Target, a DUF6876 domain-containing protein: MNSAKEIKDNLNLFTGTEHYYQHPFGIMYTDGIKFLADSCACYWLIDAVASWQYDEKVKQEEFQVYKLKVNEDKSAILNIEDGNYNIIQTQEIDFTDFPLEEIQLWFTNNVLYLPSEH

Starting nanobody, numbered sequentially: ELQLVESGGGLVQAGGSLTVSCAASGDIVIFLLQGWSRQAPGKERELVAEIGYSEYTNYADTVKGRFTISRDNAKNTLYLQMNSLKPEDTAMYYCAAITLGRNNGVGLHWGQGTQVTVSG

Predicted complex (target, then binder):
């Protein structure tokens, strides 16, 4: 079981990807995202990204930024931005056991990846 | 706990038609995305059809024009109408859904599958 510090340290090691993994609903993700999902038990976050591709505002953006922030009461907010720091959609989450205070993911060309893997 | 149960599979002649259904039961949820995947023996599971919250649909190239996904929200049932069936459509068909629960938690759910066999 990895601590939050160990997870964060290992996330920085992903500067590219050797493999692309396909989500059941057709988006792809990288080695770094797979590590995140395995380490944080957060495949639901990939599921959320997949579902947002059918939202009119989100699907029109060629470059999407997903920012998850976990509050002290274990509620969370997933903000979806365009590439210009504008929030275009928000998903409120009443409870999550996601172990990090926050994470940022990027989505373009049908691939979800860590910023360090860009 | 949400459960997805497929039904309606069976044996059908090439050129024939079949409808498979996926009934949802359990906790009341919002379906963000629903779909059908299939897995033939010795092959990878592949997405066949999907329908979004706002009713947009998408289909694999191999089934476009032959298959139609639909849903009945009053019955919490997803359908796949399969026409002009070919032997290569033979597979286990799985219902899948991405849901938003009462606590706004997101989850991916699968059914157990229903077998479709196209002969001859």
């Amino acid at each position: 079981m990895n601590s939050a510090k160990e997870i964060k340290d290992n996330l920085n090691l992903f500067t590219g990807t050797e493999h692309y993994y396909q989500h059941p609903f057709g988006i792809m993700y990288t080695d770094g995202i797979k590590f995140l999902a395995d380490s944080c038990a957060c495949y639901w976050l990939i599921d959320a990204v997949a579902s947002w591709q059918y939202d009119e505002k989100v699907k029109q953006e060629e470059f999407q930024v997903y920012k998850l922030k976990v509050n002290e009461d274990k509620s969370a907010i997933l903000n979806i931005e365009d590439g210009n720091y504008n929030i275009i959609q928000t998903q409120e989450i009443d409870f999550t056991d996601f172990p990090l205070e926050e994470i940022q993911l990027w989505f373009t060309n049908n691939v979800l990846y860590l910023p360090s893997e860009h | 706990e949400l459960q997805l149960v497929e039904s309606g599979g069976g044996l059908v002649q090439a050129g024939g038609s079949l409808t498979v259904s996926c009934a949802a039961s359990g906790d009341i949820v919002i379906f963000l995305l629903q779909g059908w995947s299939r897995q033939a023996p010795g092959k990878e599971r592949e997405l066949v059809a999907e329908i979004g919250y706002s009713e947009y649909t998408n289909y694999a190239d191999t089934v476009k024009g032959r298959f139609t996904i639909s849903r009945d929200n009053a019955k919490n049932t997803l359908y796949l109408q399969m026409n002009s069936l070919k032997p290569e459509d033979t597979a286990m068909y799985y219902c899948a859904a991405i849901t938003l629960g009462r606590n706004n938690g997101v989850g991916l759910h699968w059914g157990q599958g229903t077998q479709v066999t196209v002969s001859g």

All structures and binding effects described here are computed predictions, and none has been tested experimentally.

## Round 1

L32V+I98L is predicted to be very harmful relative to the starting design, which is the initial reference. In that design, binder Leu32 in CDR1 rests against target Ser51, and binder Ile98 in CDR3 meets target Phe25, Asp47 and Ser51. The variant cannot be placed reliably on the target. Both changes preserve hydrophobicity, which suggests that shape matters at one or both positions.

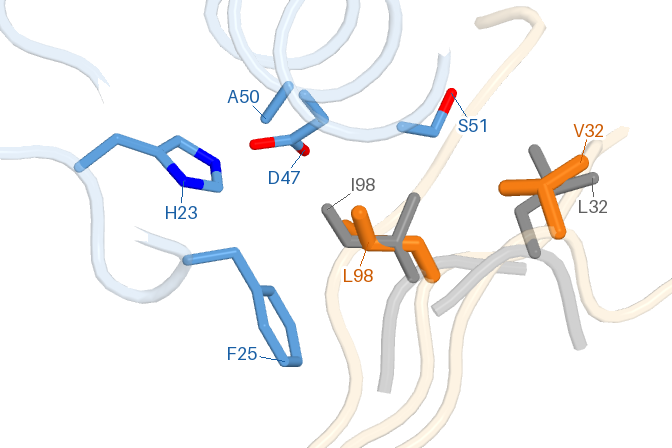
L32V+I98L near target Phe25, Asp47 and Ser51, with old side chains gray, new ones orange and target residues blue. Throughout, dashed lines are the polar contacts of just the one model drawn; the discussion ignores those that don't recur across predictions.

## Round 2

The CDR2 pair E50R+Y56H is predicted to be harmful. Binder Glu50 lies against target Phe25 and hydrogen-bonds to target Tyr54, which binder Tyr56 also touches. Arginine reverses the charge and lengthens the side chain, while histidine offers a smaller ring. Either could disturb the fit around Tyr54, but the new contacts are uncertain. The reference stays.

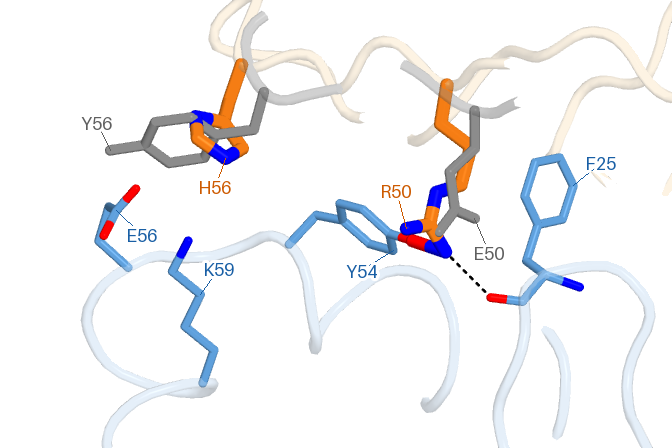
E50R+Y56H with target Phe25, Tyr54, Glu56 and Lys59.

## Round 3

Combining L32H+A96F is predicted to be strongly harmful. Binder Ala96, at the base of CDR3, presents just a methyl group to target Phe25, so a phenyl ring may crowd that spot. Histidine meanwhile replaces the leucine beside target Ser51 with a polar ring. No dependable binding arrangement emerges, and both changes are dropped.

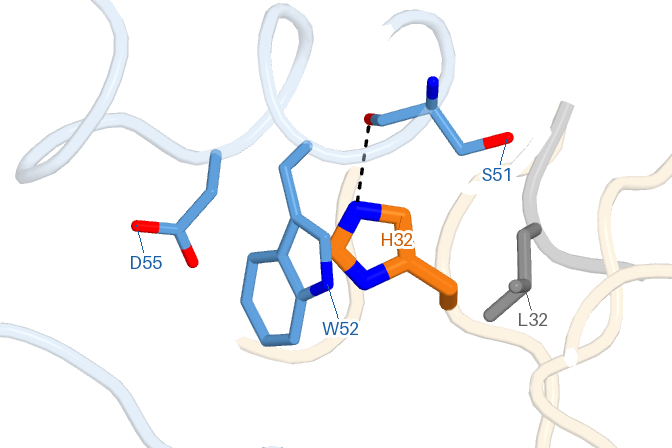
L32H with target Ser51, Trp52 and Asp55.

## Round 4

L33V+G107L is predicted to be very harmful. Binder Leu33 in CDR1 contacts the aromatic target residues Phe25 and Tyr54, and binder Gly107 in CDR3 only grazes target Asp47. Valine may fall short of the rings, while leucine adds bulk and restricts the backbone where glycine leaves it free. The variant's placement is too uncertain to check either idea, and the reference holds.

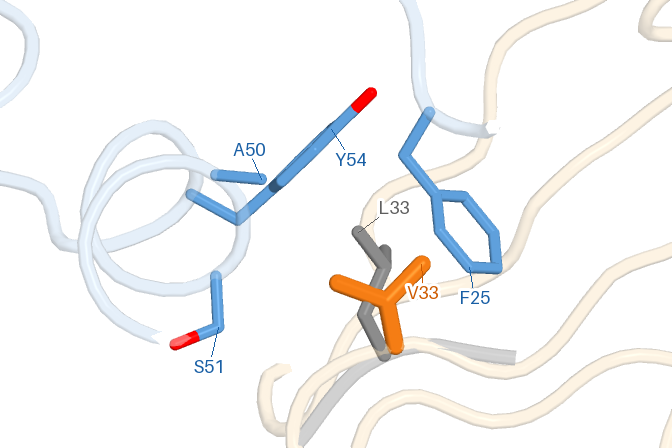
L33V overlaid on the reference pose, with target Phe25, Ala50, Ser51 and Tyr54.

## Round 5

The prediction for Y56K+N104G is that it is highly harmful. Binder Asn104 in CDR3 runs along target Glu92, Ile93 and Asp94, hydrogen-bonding to the Glu92 backbone and to Asp94. Glycine removes that amide and may loosen the loop, while lysine replaces the binder ring that meets target Tyr54. The modeled complex is unreliable, and this round cannot separate the two effects. The pair is set aside.

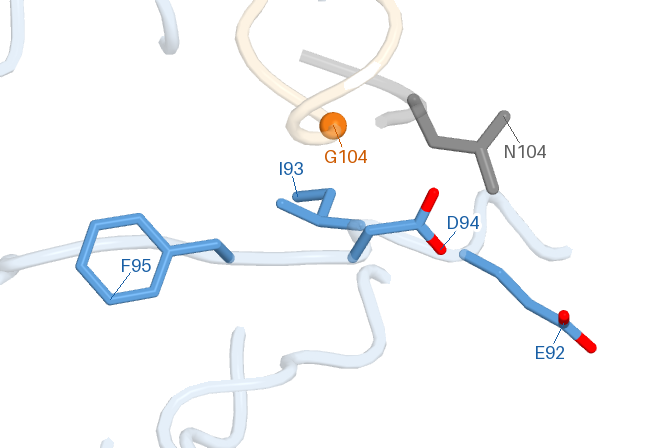
N104G with target Glu92, Ile93, Asp94 and Phe95.

## Round 6

Within CDR3, I98Q+L100F is predicted to be very harmful. Glutamine puts a polar amide where binder Ile98 offers hydrocarbon to target Phe25, and burying an amide without partners is generally costly. Binder Leu100 only brushes target Gln91, so it has less contact to lose, though a ring there could interfere. The variant has no well-defined pose and is not kept.

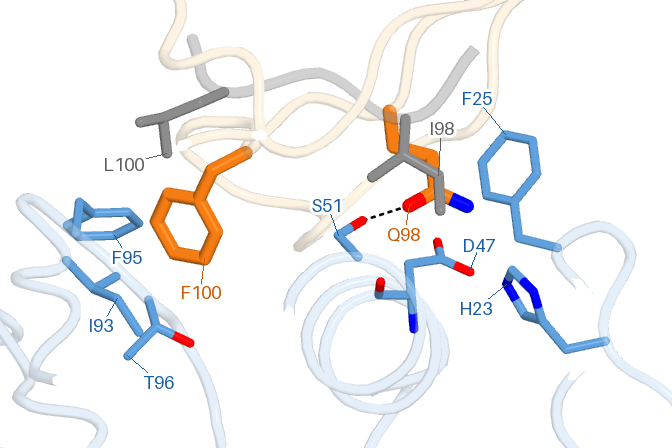
I98Q+L100F with target residues including Phe25, Asp47, Ser51 and Phe95.

## Round 7

I98T+L108W is predicted to be harmful by a wide margin. Binder Leu108 in CDR3 sits against target Pro24 and Phe25, and its backbone hydrogen-bonds to target Asp47. Tryptophan may be too large for that space, and threonine shrinks the nonpolar surface at binder position 98. Both changes affect neighbors of Phe25, although their new contacts cannot be established. The reference is unchanged.

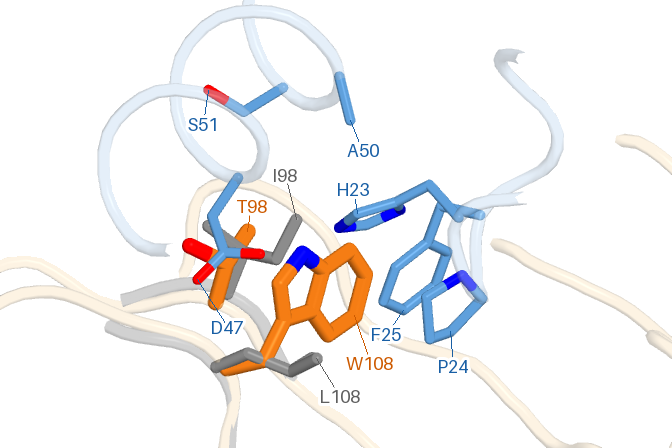
I98T+L108W overlaid on the reference pose, with target Pro24, Phe25, Asp47 and Ser51.

## Round 8

The pair L33A+L108I is predicted to be strongly harmful. Alanine removes most of the binder side chain that reaches target Phe25 and Tyr54. Isoleucine keeps the size of binder Leu108 but branches closer to the backbone, beside target Pro24 and Phe25. Poorer enclosure of Phe25 is plausible, though no trustworthy pose confirms it. Neither change is retained.

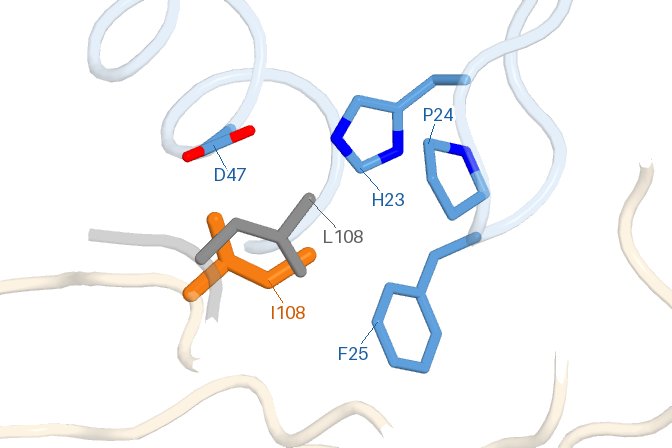
L108I with target His23, Pro24, Phe25 and Asp47.

## Round 9

G35T+V106L is predicted to be very harmful. Binder Gly35, at the end of CDR1, is just within reach of target Phe25, while binder Val106 in CDR3 leans on the target helix at Asp47 and Ala48. Both changes add volume, which may hold the two surfaces apart. The variant's position on the target is unresolved, and the reference stands.

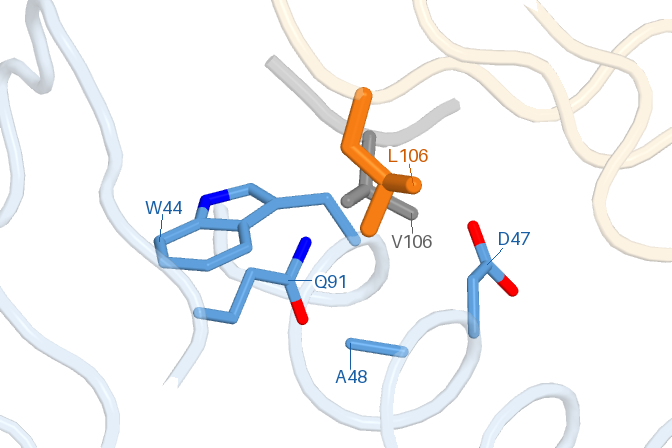
V106L overlaid on the reference pose, with target Trp44, Asp47, Ala48 and Gln91.

## Round 10

On its own, L32Y is predicted to be harmful. Binder Leu32 fits against the target helix at Ser51, whereas the tyrosine variant gives no reliable arrangement. A long, rigid ring may suit this surface less well. The valine and histidine variants are also consistent with a preference for leucine, though each carries a second change. Leu32 stays.

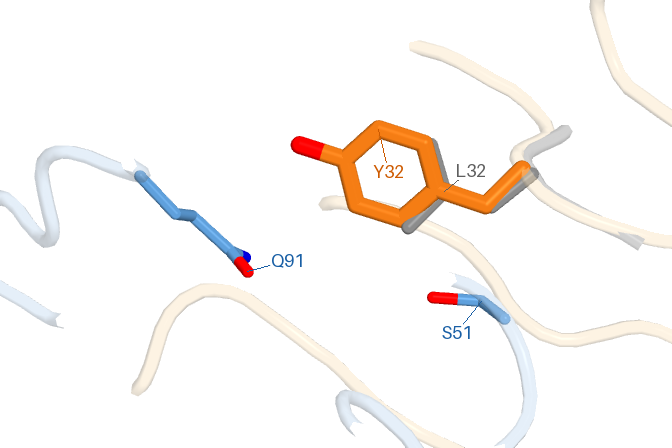
L32Y with target Ser51 and Gln91.

## Round 11

The single change L33M is predicted to be highly harmful. Methionine resembles leucine in size and hydrophobicity, yet the complex is no longer modeled with confidence. The branched shape of binder Leu33 may fit target Phe25 and Tyr54 in a way that a flexible chain cannot, which also agrees with the paired valine and alanine variants. The starting design remains the reference.

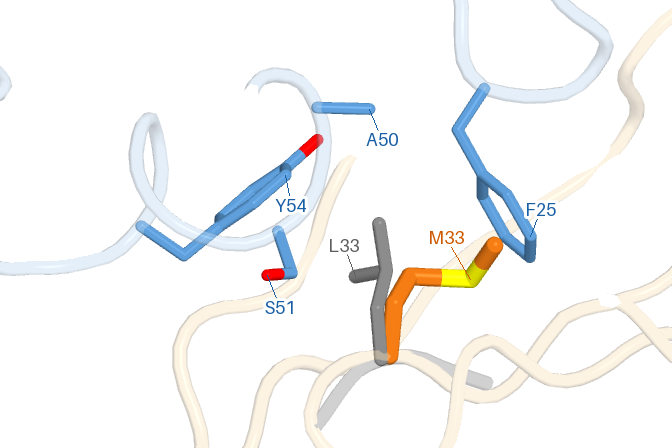
L33M overlaid on the reference pose, with target Phe25, Ala50, Ser51 and Tyr54.

## Round 12

In CDR2, E55G is predicted to be helpful. Neither glutamate nor glycine at binder position 55 keeps a steady contact with the target, so direct contacts do not explain the gain. Glycine may let the loop turn more easily, or losing a negative charge may suit a target surface bearing acidic residues. This variant becomes the reference.

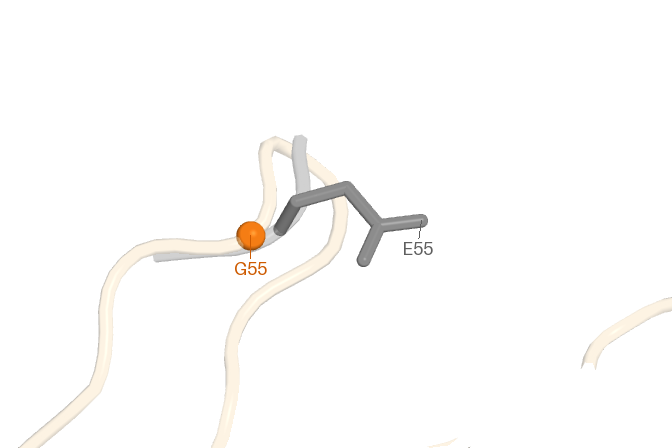
E55G, with no target residue near enough to be drawn.

## Round 13

Added to E55G, Y56K+A96V is predicted to be helpful. In the reference, binder Tyr56 touches target Tyr54 and Glu56 and hydrogen-bonds to the latter, whereas the new lysine only skims target Glu56 and Lys59. Binder Val96 keeps alanine's contact with target Phe25 and may fill the space more fully. Neither change is tested alone, so the credit belongs to the pair. Lysine is evidently acceptable in this setting, which casts suspicion on N104G in round 5. Both changes join the reference.

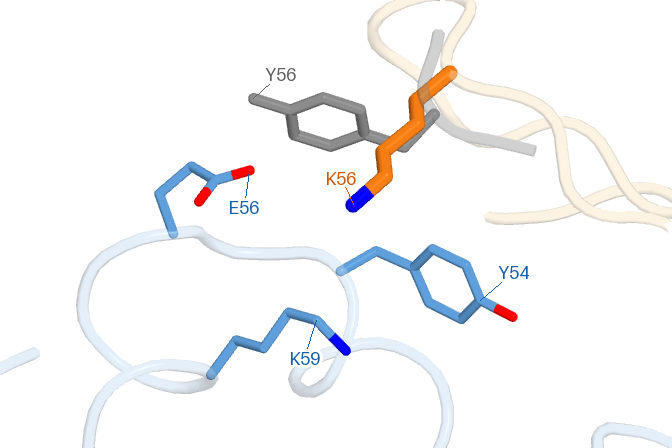
Y56K with target Tyr54, Glu56 and Lys59.

## Round 14

I98Y+V106W is predicted to be very harmful. Binder Ile98 and Val106 lie against the target helix carrying Asp47, Ala48 and Ser51, with Ile98 also reaching target Phe25. Large aromatic groups probably overfill this close approach, though the variant cannot be positioned with confidence. Every replacement of Ile98 so far accompanies a large predicted loss, but always alongside another change. The reference is kept.

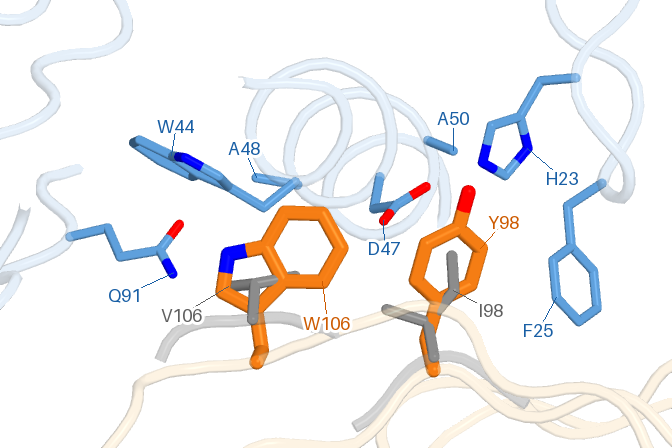
I98Y+V106W overlaid on the reference pose, with target Phe25, Trp44, Asp47 and Ala48.

## Round 15

The CDR3 change N103R is predicted to be very helpful. Binder Asn103 meets the target through a backbone hydrogen bond with Asp94. Arginine instead lies against target Phe95 and forms a salt bridge with target Asp97, a pairing that suits its long chain and positive tip. Binder Arg102 also gains a backbone hydrogen bond with target Phe95, and binder Lys56 settles against target Tyr54. The benefit may therefore reflect a wider adjustment as well as the new charge pair. N103R is carried forward.

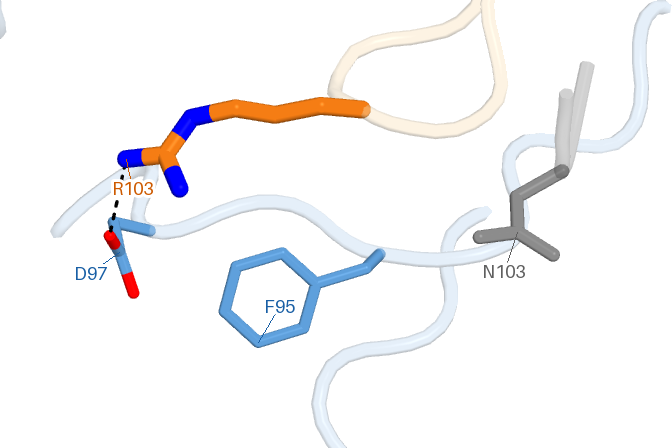
N103R with target Phe95 and Asp97, the previous binder overlaid on the new pose.

## Round 16

G35H is predicted to be strongly harmful. Binder Gly35 makes only slight contact with target Phe25, and the histidine variant has no dependable pose. Together with the threonine variant in round 9, this suggests that the absence of a side chain leaves room for the target's ring. Glycine is retained.

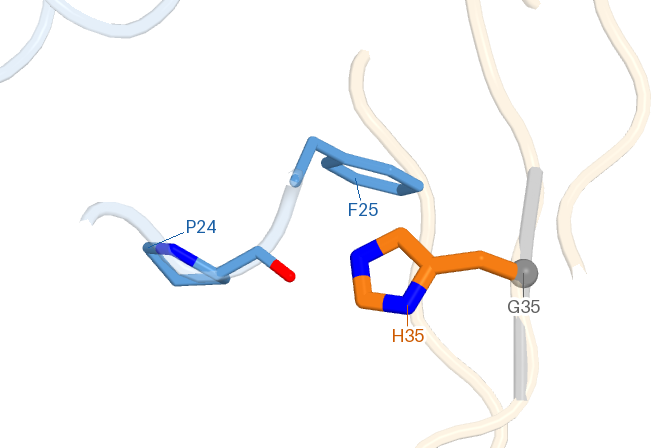
G35H overlaid on the reference pose, with target Pro24 and Phe25.

## What the predictions favor

The best design carries E55G+Y56K+A96V+N103R and is predicted to be far better than the start, with a confidently modeled interface.

Final sequence: ELQLVESGGGLVQAGGSLTVSCAASGDIVIFLLQGWSRQAPGKERELVAEIGYSGKTNYADTVKGRFTISRDNAKNTLYLQMNSLKPEDTAMYYCVAITLGRRNGVGLHWGQGTQVTVSG

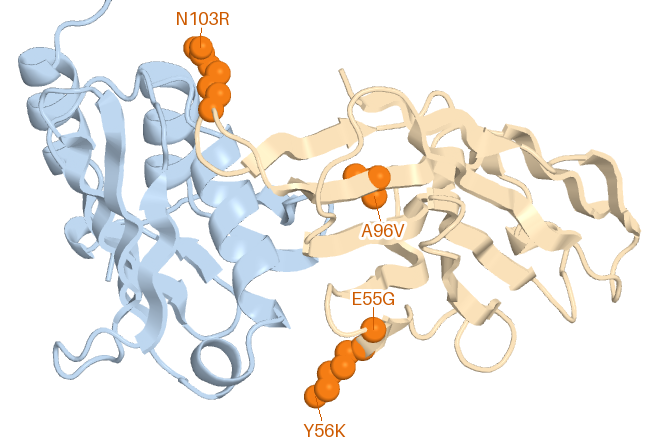
The final complex, with the target pale blue, the binder pale orange and side chains that differ from the start as orange spheres.

The modeled interface centers on target Phe25 and Tyr54. Binder Leu33, Val96, Ile98, Leu108 and framework Leu47 surround Phe25, while framework Trp110 meets target Pro24. Binder Glu50 touches both aromatic residues and, like binder Asn58, hydrogen-bonds to Tyr54. Along the target helix, binder Leu32 meets Ser51, and binder Val106 covers Trp44, Asp47 and Ala48. The predictions favor branched aliphatic side chains at the hydrophobic CDR positions, with space left at position 35. Single changes support Leu32, Leu33 and Gly35 most directly; the framework contacts and Asn58 are never varied.

Around this core, the predictions favor polar groups matched to the target. The clearest is binder Arg103, reaching target Phe95 and Asp97. Binder Arg102 and Asn104 form backbone hydrogen bonds with Phe95, and Asn104 now also touches target Trp44 and hydrogen-bonds to target Thr96. In CDR2, glycine is preferred to glutamate at position 55. Binder Lys56 forms a salt bridge with target Glu56 but sits near the like charge of target Lys59, and its own contribution remains uncertain.

The predictions argue against bulk at binder position 35, aromatic replacements in the aliphatic core and, less directly, loss of the hydrogen-bonding side chains of Glu50 and Asn104. Beside target Phe25, even a swap as mild as leucine to methionine can carry a large predicted cost.